Client: Which surface does this minibinder cover on its target, tRNA(adenine(34)) deaminase?

Target: MITPEDEALLRRAVGLAARAVAQGDAPYGSLLAGPGGEVLAEAHNTVRRDNDISAHPELKLARWAARELDEATAARTTMYTSCQPCGMCAGGIVRSGLGRVVYALSTEQLVELNPASGAWPDVVQDGPALLSEARVPIEDYYRS

Starting binder: SRLMVLARTLQYALEAGDLEFAIELGVMVYEDELDDVGPPIKATPEEGIAAYEELAEFFDDEEDKAFFLEVIEELKEQVEEANQ

Here is the predicted structure of the unmutated complex.
Amino acid sequence: MITPEDEALLRRAVGLAARAVAQGDAPYGSLLAGPGGEVLAEAHNTVRRDNDISAHPELKLARWAARELDEATAARTTMYTSCQPCGMCAGGIVRSGLGRVVYALSTEQLVELNPASGAWPDVVQDGPALLSEARVPIEDYYRS
Amino acid sequence: SRLMVLARTLQYALEAGDLEFAIELGVMVYEDELDDVGPPIKATPEEGIAAYEELAEFFDDEEDKAFFLEVIEELKEQVEEANQ
Repeated sequence: MITPEDEALLRRAVGLAARAVAQGDAPYGSLLAGPGGEVLAEAHNTVRRDNDISAHPELKLARWAARELDEATAARTTMYTSCQPCGMCAGGIVRSGLGRVVYALSTEQLVELNPASGAWPDVVQDGPALLSEARVPIEDYYRS
Repeated sequence: SRLMVLARTLQYALEAGDLEFAIELGVMVYEDELDDVGPPIKATPEEGIAAYEELAEFFDDEEDKAFFLEVIEELKEQVEEANQ
């Protein structure tokens, strides 16, 4: 359920998207807030500025959360984002331990505005191979 | 222009009554050297208004600039009302 407090924080994420556009980047913004609505961190898209295909605000914030927040705090922290995270960012968010994601535009709504946003082409993946060799560093590392 | 996104975002913030965000948004956009990931921007009403007035000089279309200046005046009115 989206509350009025959630909407206010989503509006702030849209403001960060506006900042990205003003600086010549794609229109995406995100922030992290604690359970009382305190904003802990903000970010916007810098893919063009940084020449970094991974510089999405959601992923930057997920990485920040993983480095800066303990597990209990991350579990109580919500990401507010102008658009639903793509597959790359969703993976980072899972790894971060963040407890909740609230988005303004769904992927479907975004694709209606920019069809290229929905593209997630397959990459050819071949394997498995070399089990006897590849397992050694795994087994050695996880041996307790 | 890129800055018309800002003008519309400010307009929506004022319509929603979100004055603190409206004030902070100007500084959020004006500052070129903010960290990629950083603490939330805080701003006084004076800092926010000054940031918007500086940004108005970067509009390349006179009608767009006039629209933005009108939205800034609405911000000033809401700030003044909040001080009473």

Consultant: The binder's first two helices lie against the target helix running from R11 to A22. A binder loop then crosses the strand around E42 and reaches R49, K60 and W64. The surface mixes small nonpolar residues with many arginines. All structures and binding effects here are predictions, not experimental measurements.

Client: What happens with Y12->M, G38->M and Q78->K together?

Consultant: Only G38, in the binder's loop, has a steady contact, a backbone-to-backbone hydrogen bond with the target's E42. The mutant outperforms in silico and becomes the parent sequence, the best so far, on which we build. M38 keeps that bond and packs against R19, E42 and A43, while M12 and K78 make no lasting contact. The added packing may help, but no substitution is isolated.

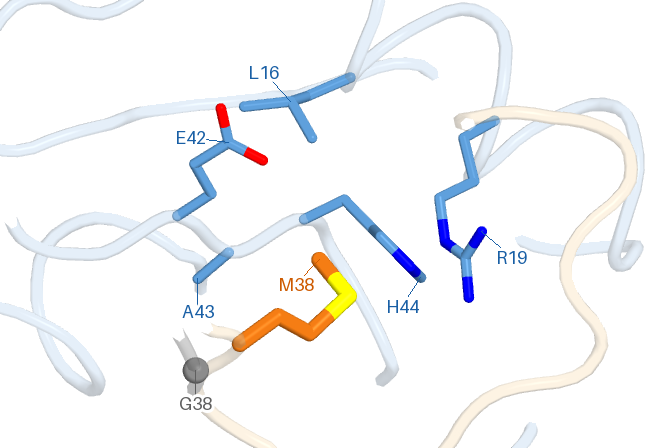
G38->M beside R19, E42 and A43, with the old side chain gray, the new one orange and target residues blue. Dashes in these pictures mark polar contacts in a single prediction; the text counts only contacts that most of the models share.

Client: And V37->W in the same loop?

Consultant: V37 nestles against the target's K60, L61 and W64. Computed binding goes down, so valine stays. The mutant has no reliable placement, though tryptophan may simply be too bulky here.

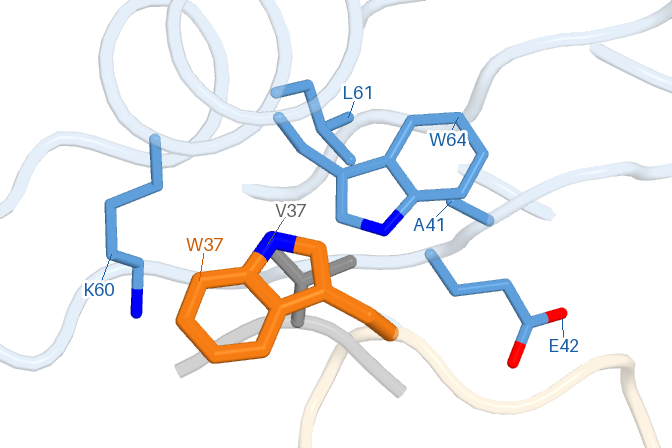
V37->W near the target's K60, L61 and W64.

Client: How about A13->G with M28->Y?

Consultant: A13, in the first helix, grazes the target's R11. M28, in the second, lies against R12 and L16, with a backbone hydrogen bond to R19. Predicted binding is about level, and neither substitution is kept. G13 has no steady contact, Y28 shifts to R19 and Q23, and the hydrogen bonds from positions 28 and 31 to R19 disappear. New packing by the binder's V5 and L6 may compensate.

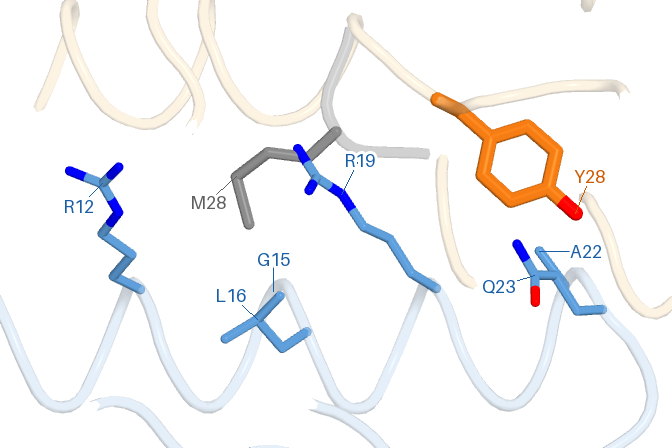
M28->Y among the target's R12, L16, R19 and Q23.

Client: What does L3->T do?

Consultant: L3, in the first helix, only brushes the target's A22. The mutant underperforms in silico and is set aside. T3 makes no steady contact. So small a difference explains little, though threonine is less suited to helices.

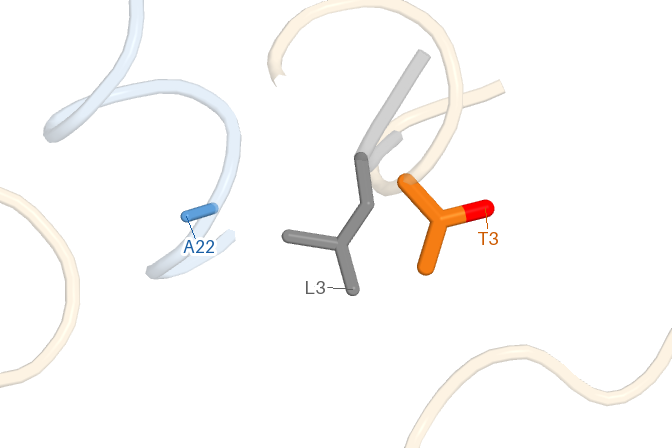
L3->T near the target's A22.

Client: And E31->P?

Consultant: E31, just past the second helix, has a backbone hydrogen bond to the target's R19. There is a large predicted loss, so E31 stays. No trustworthy pose emerges, but proline's ring could prevent the backbone shape this bond needs.

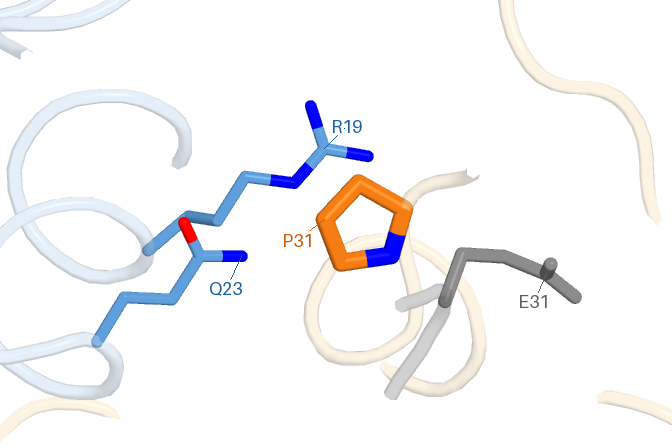
E31->P near the target's R19 and Q23.

Client: What about M28->E?

Consultant: M28 rests on the target's R12 and L16 and bonds to R19. The modelled interaction gets much weaker, and methionine is retained. The pose is uncertain, but a charge may be costly beside L16, where methionine and tyrosine both offer nonpolar surface.

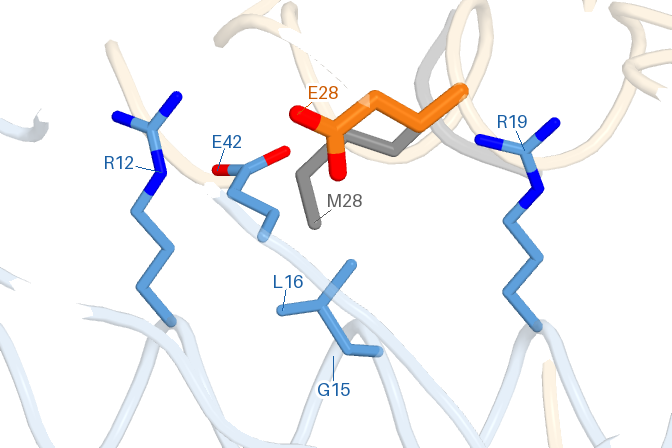
M28->E among the target's R12, L16 and R19.

Client: How does L34->E fare?

Consultant: L34, in the loop, hardly reaches the target's R49. Computed binding goes up, making this the parent sequence. E34 forms a backbone hydrogen bond with R49, and the binder's V37 gains contact with A41. An acid plausibly suits these positive surroundings, although no salt bridge appears.

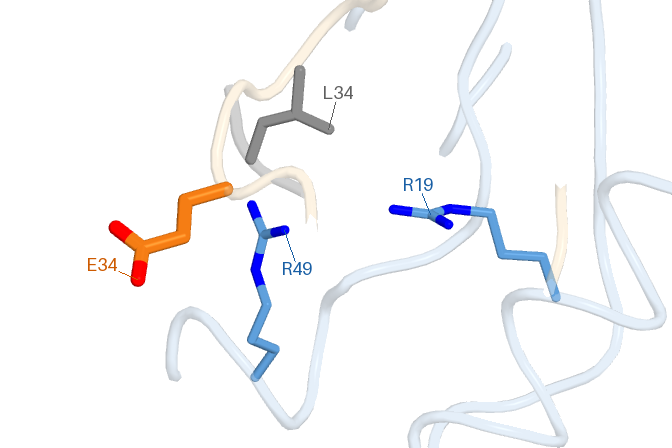
L34->E with the target's R19 and R49.

Client: Suppose we combine F21->L and D36->E?

Consultant: F21, in the second helix, covers the target's R11, R12 and G15. D36, in the loop, forms a salt bridge with R49 and packs and hydrogen-bonds with K60, but sits near the like-charged D50. The pair gives a predicted gain, and both are carried forward. L21 retains R11 and R12. E36 keeps K60, leaves R49 and D50, and forms salt bridges with R63 and R67, while the binder's T9 and M12 pick up packing. Glutamate's longer reach may help, but the credit cannot be divided.

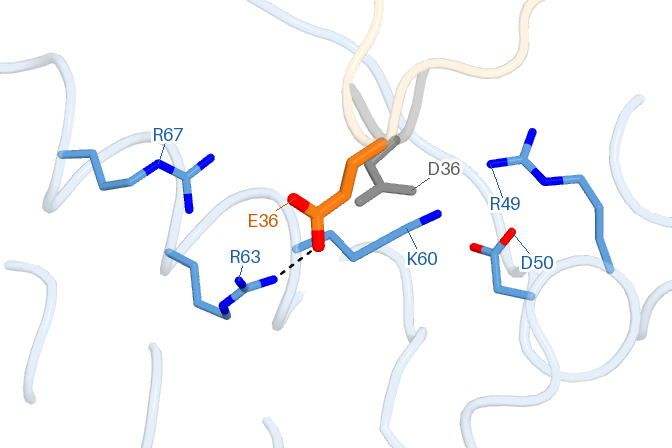
D36->E amid the target's R49, D50, K60, R63 and R67.

Client: What follows from E24->K?

Consultant: E24, in the second helix, forms a salt bridge with the target's R12. Computed binding goes down sharply, so the parent sequence stands. K24 puts a positive charge beside R12, probably turning attraction into repulsion. The binder's E34 also loses its bond to R49.

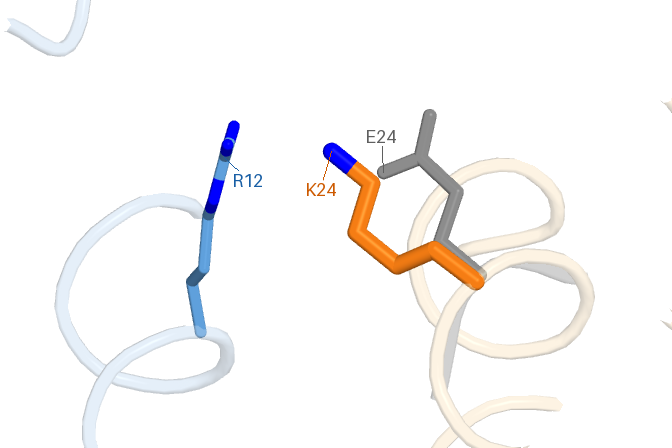
E24->K beside the target's R12.

Client: And I41->L?

Consultant: The binder's I41, in the loop, has a backbone hydrogen bond to the target's R12. The modelled interaction is essentially unchanged, and isoleucine stays. L41 makes the same bond, which presumably depends little on the side chain's branching.

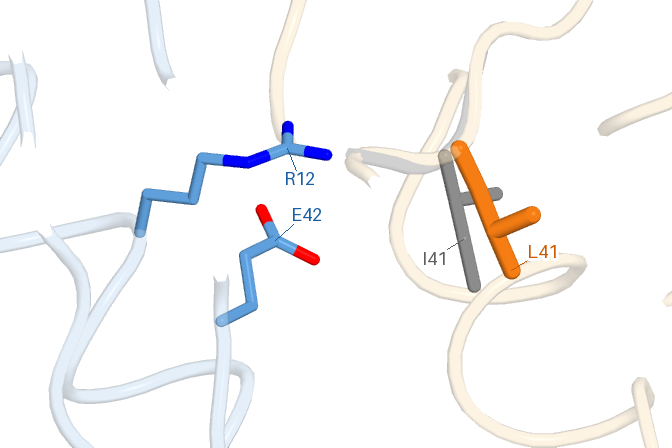
I41->L near the target's R12 and E42.

Client: What about R2->Y?

Consultant: R2, at the start of the first helix, lies across the target's V21, A22 and G24. This mutant underperforms in silico and is dropped. Y2 keeps V21 and A22 but misses G24, perhaps because a rigid ring follows the end of the target helix less well.

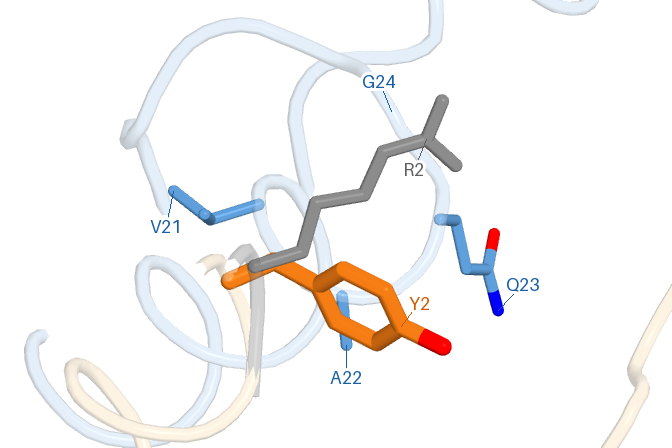
R2->Y by the target's V21, A22 and G24.

Client: How does E33->D compare?

Consultant: E33, in the loop, has a backbone hydrogen bond to the target's R49. The modelled interaction gets stronger, and D33 enters the parent sequence. It makes the same bond, so the contacts offer no explanation. A shorter side chain might suit the loop's shape.

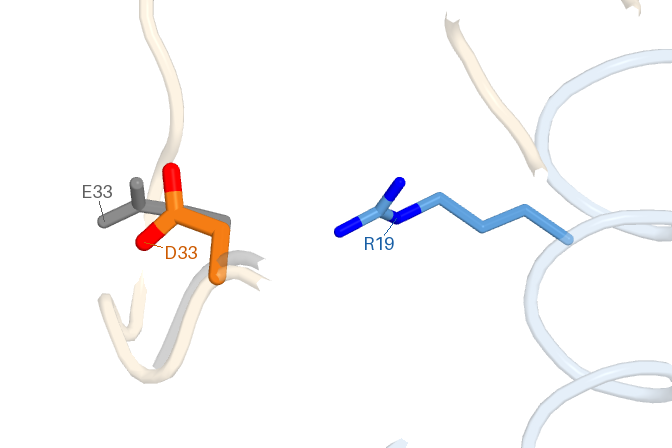
E33->D with the target's R19.

Client: And V37->A?

Consultant: V37 now fits among the target's A41, K60, L61 and W64. The predicted loss is large, so valine remains. A37 reaches only W64, and the binder's E34 and D35 lose their bonds to R49, although D33 gains a salt bridge there. Alanine probably underfills a pocket that steadies the loop.

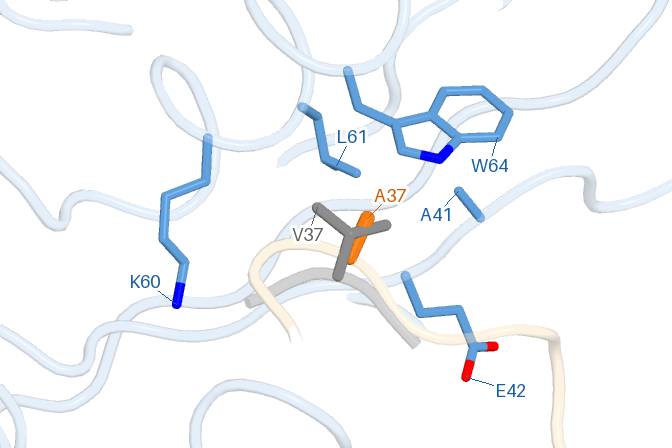
V37->A among the target's A41, K60, L61 and W64.

Client: What does D33->N do?

Consultant: D33 has its backbone hydrogen bond to the target's R49. The mutant outperforms in silico and becomes the parent sequence. N33 bonds to R19 instead, while the binder's D35 lets go of R49. This suggests a short polar side chain matters more here than charge.

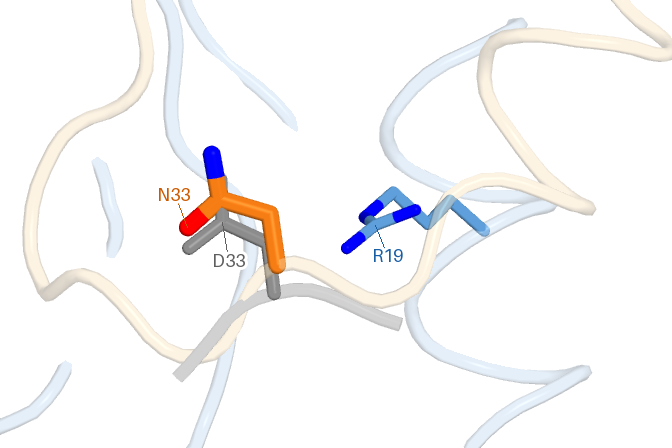
D33->N beside the target's R19.

Client: How about V5->A with A16->S?

Consultant: Both are in the first helix, V5 against the target's A18 and V21, and A16 against R11. Computed binding holds about steady, and neither is adopted. A5 keeps only V21, S16 still meets R11, and the binder's R2, T9 and M12 lose some packing. Those contacts may contribute little, or the substitutions may offset each other.

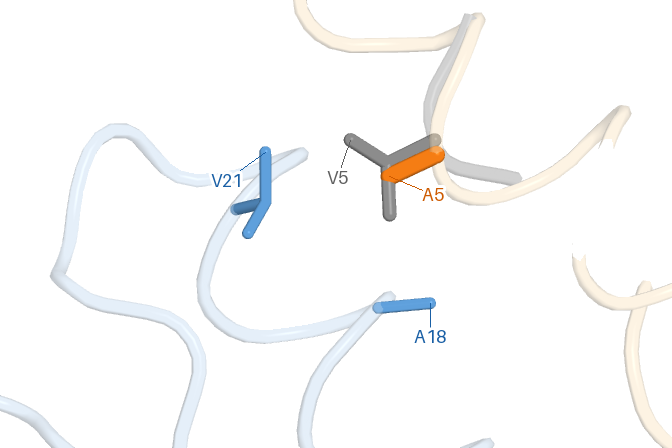
V5->A near the target's A18 and V21.

Client: And M38->K?

Consultant: M38 lies against the target's R19 and E42, pairing with E42's backbone. The mutant underperforms badly in silico, so methionine stays. K38 preserves those contacts and even forms a salt bridge with E42, but brings its charge close to R19. That repulsion likely outweighs the bridge.

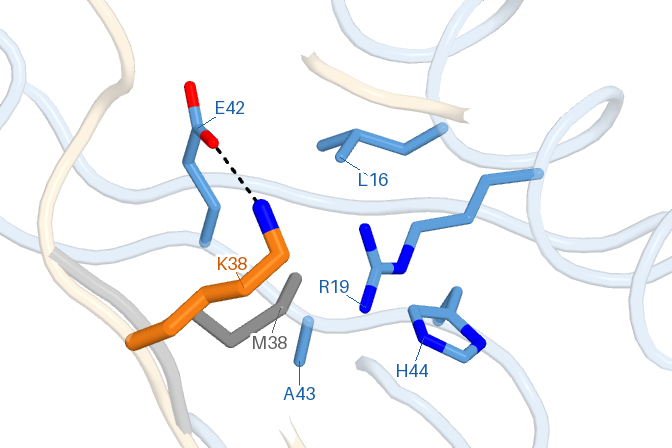
M38->K with the target's R19 and E42.

Client: What happens with V37->P?

Consultant: V37 occupies its pocket of A41, K60, L61 and W64 on the target. Computed binding goes far down, leaving the parent sequence as it is. P37 touches only L61 and W64. The binder's E34 loses R49, and E36 trades its R63 salt bridge for one with K60. Proline probably fills the pocket poorly and distorts the loop.

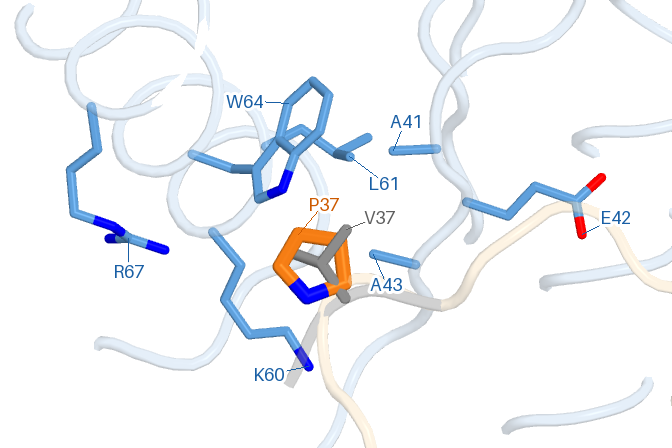
V37->P among the target's A41, K60, L61 and W64.

Client: And E31->V?

Consultant: E31 has its backbone hydrogen bond to the target's R19. The result is a predicted gain, and the substitution is kept. V31 preserves the bond, so the contacts leave the gain unexplained. Together with the proline mutant, it suggests that backbone geometry matters here and the acid is dispensable.

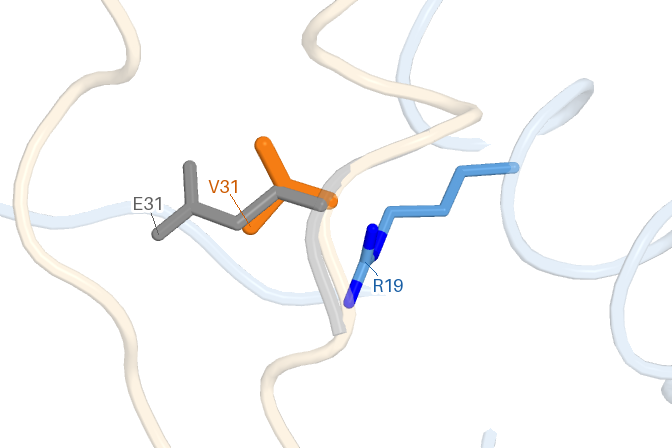
E31->V beside the target's R19.

Client: Which design is best overall?

Consultant: That last mutant, which far outperforms the starting binder in silico and has a confidently predicted interface. It carries Y12->M, F21->L, E31->V, E33->N, L34->E, D36->E, G38->M and Q78->K.

Final binder: SRLMVLARTLQMALEAGDLELAIELGVMVYVDNEDEVMPPIKATPEEGIAAYEELAEFFDDEEDKAFFLEVIEELKEKVEEANQ

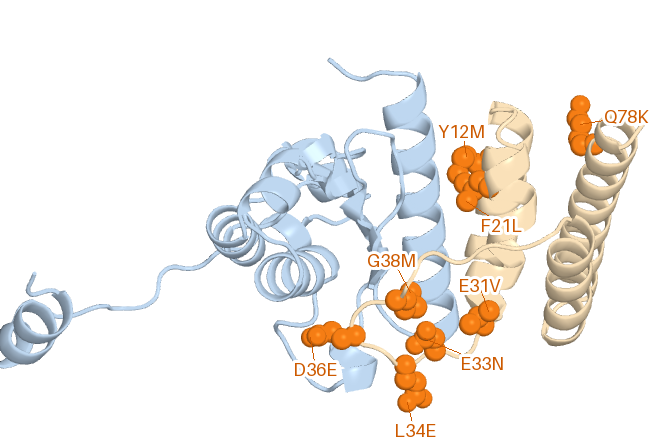
The final complex, with the target pale blue, the binder pale orange and side chains that differ from the start as orange spheres.

Client: So what does this target want from a binder?

Consultant: The predictions favor acids facing its arginines: binder E24 at R12 and E34 near R49, with E36 at R63 and R67 supported only as part of a pair. They favor valine at binder position 37, against the target's A41, K60, L61 and W64, and uncharged packing from M28 and M38. The target's R19 gathers backbone hydrogen bonds from binder positions 28, 31 and 33, with valine preferred at 31 and asparagine at 33. In the first helix, R2 and L3 are worth keeping.

They disfavor lysine at binder positions 24 and 38, glutamate at 28, proline at 31 and 37, and either shrinking V37 to alanine or enlarging it to tryptophan.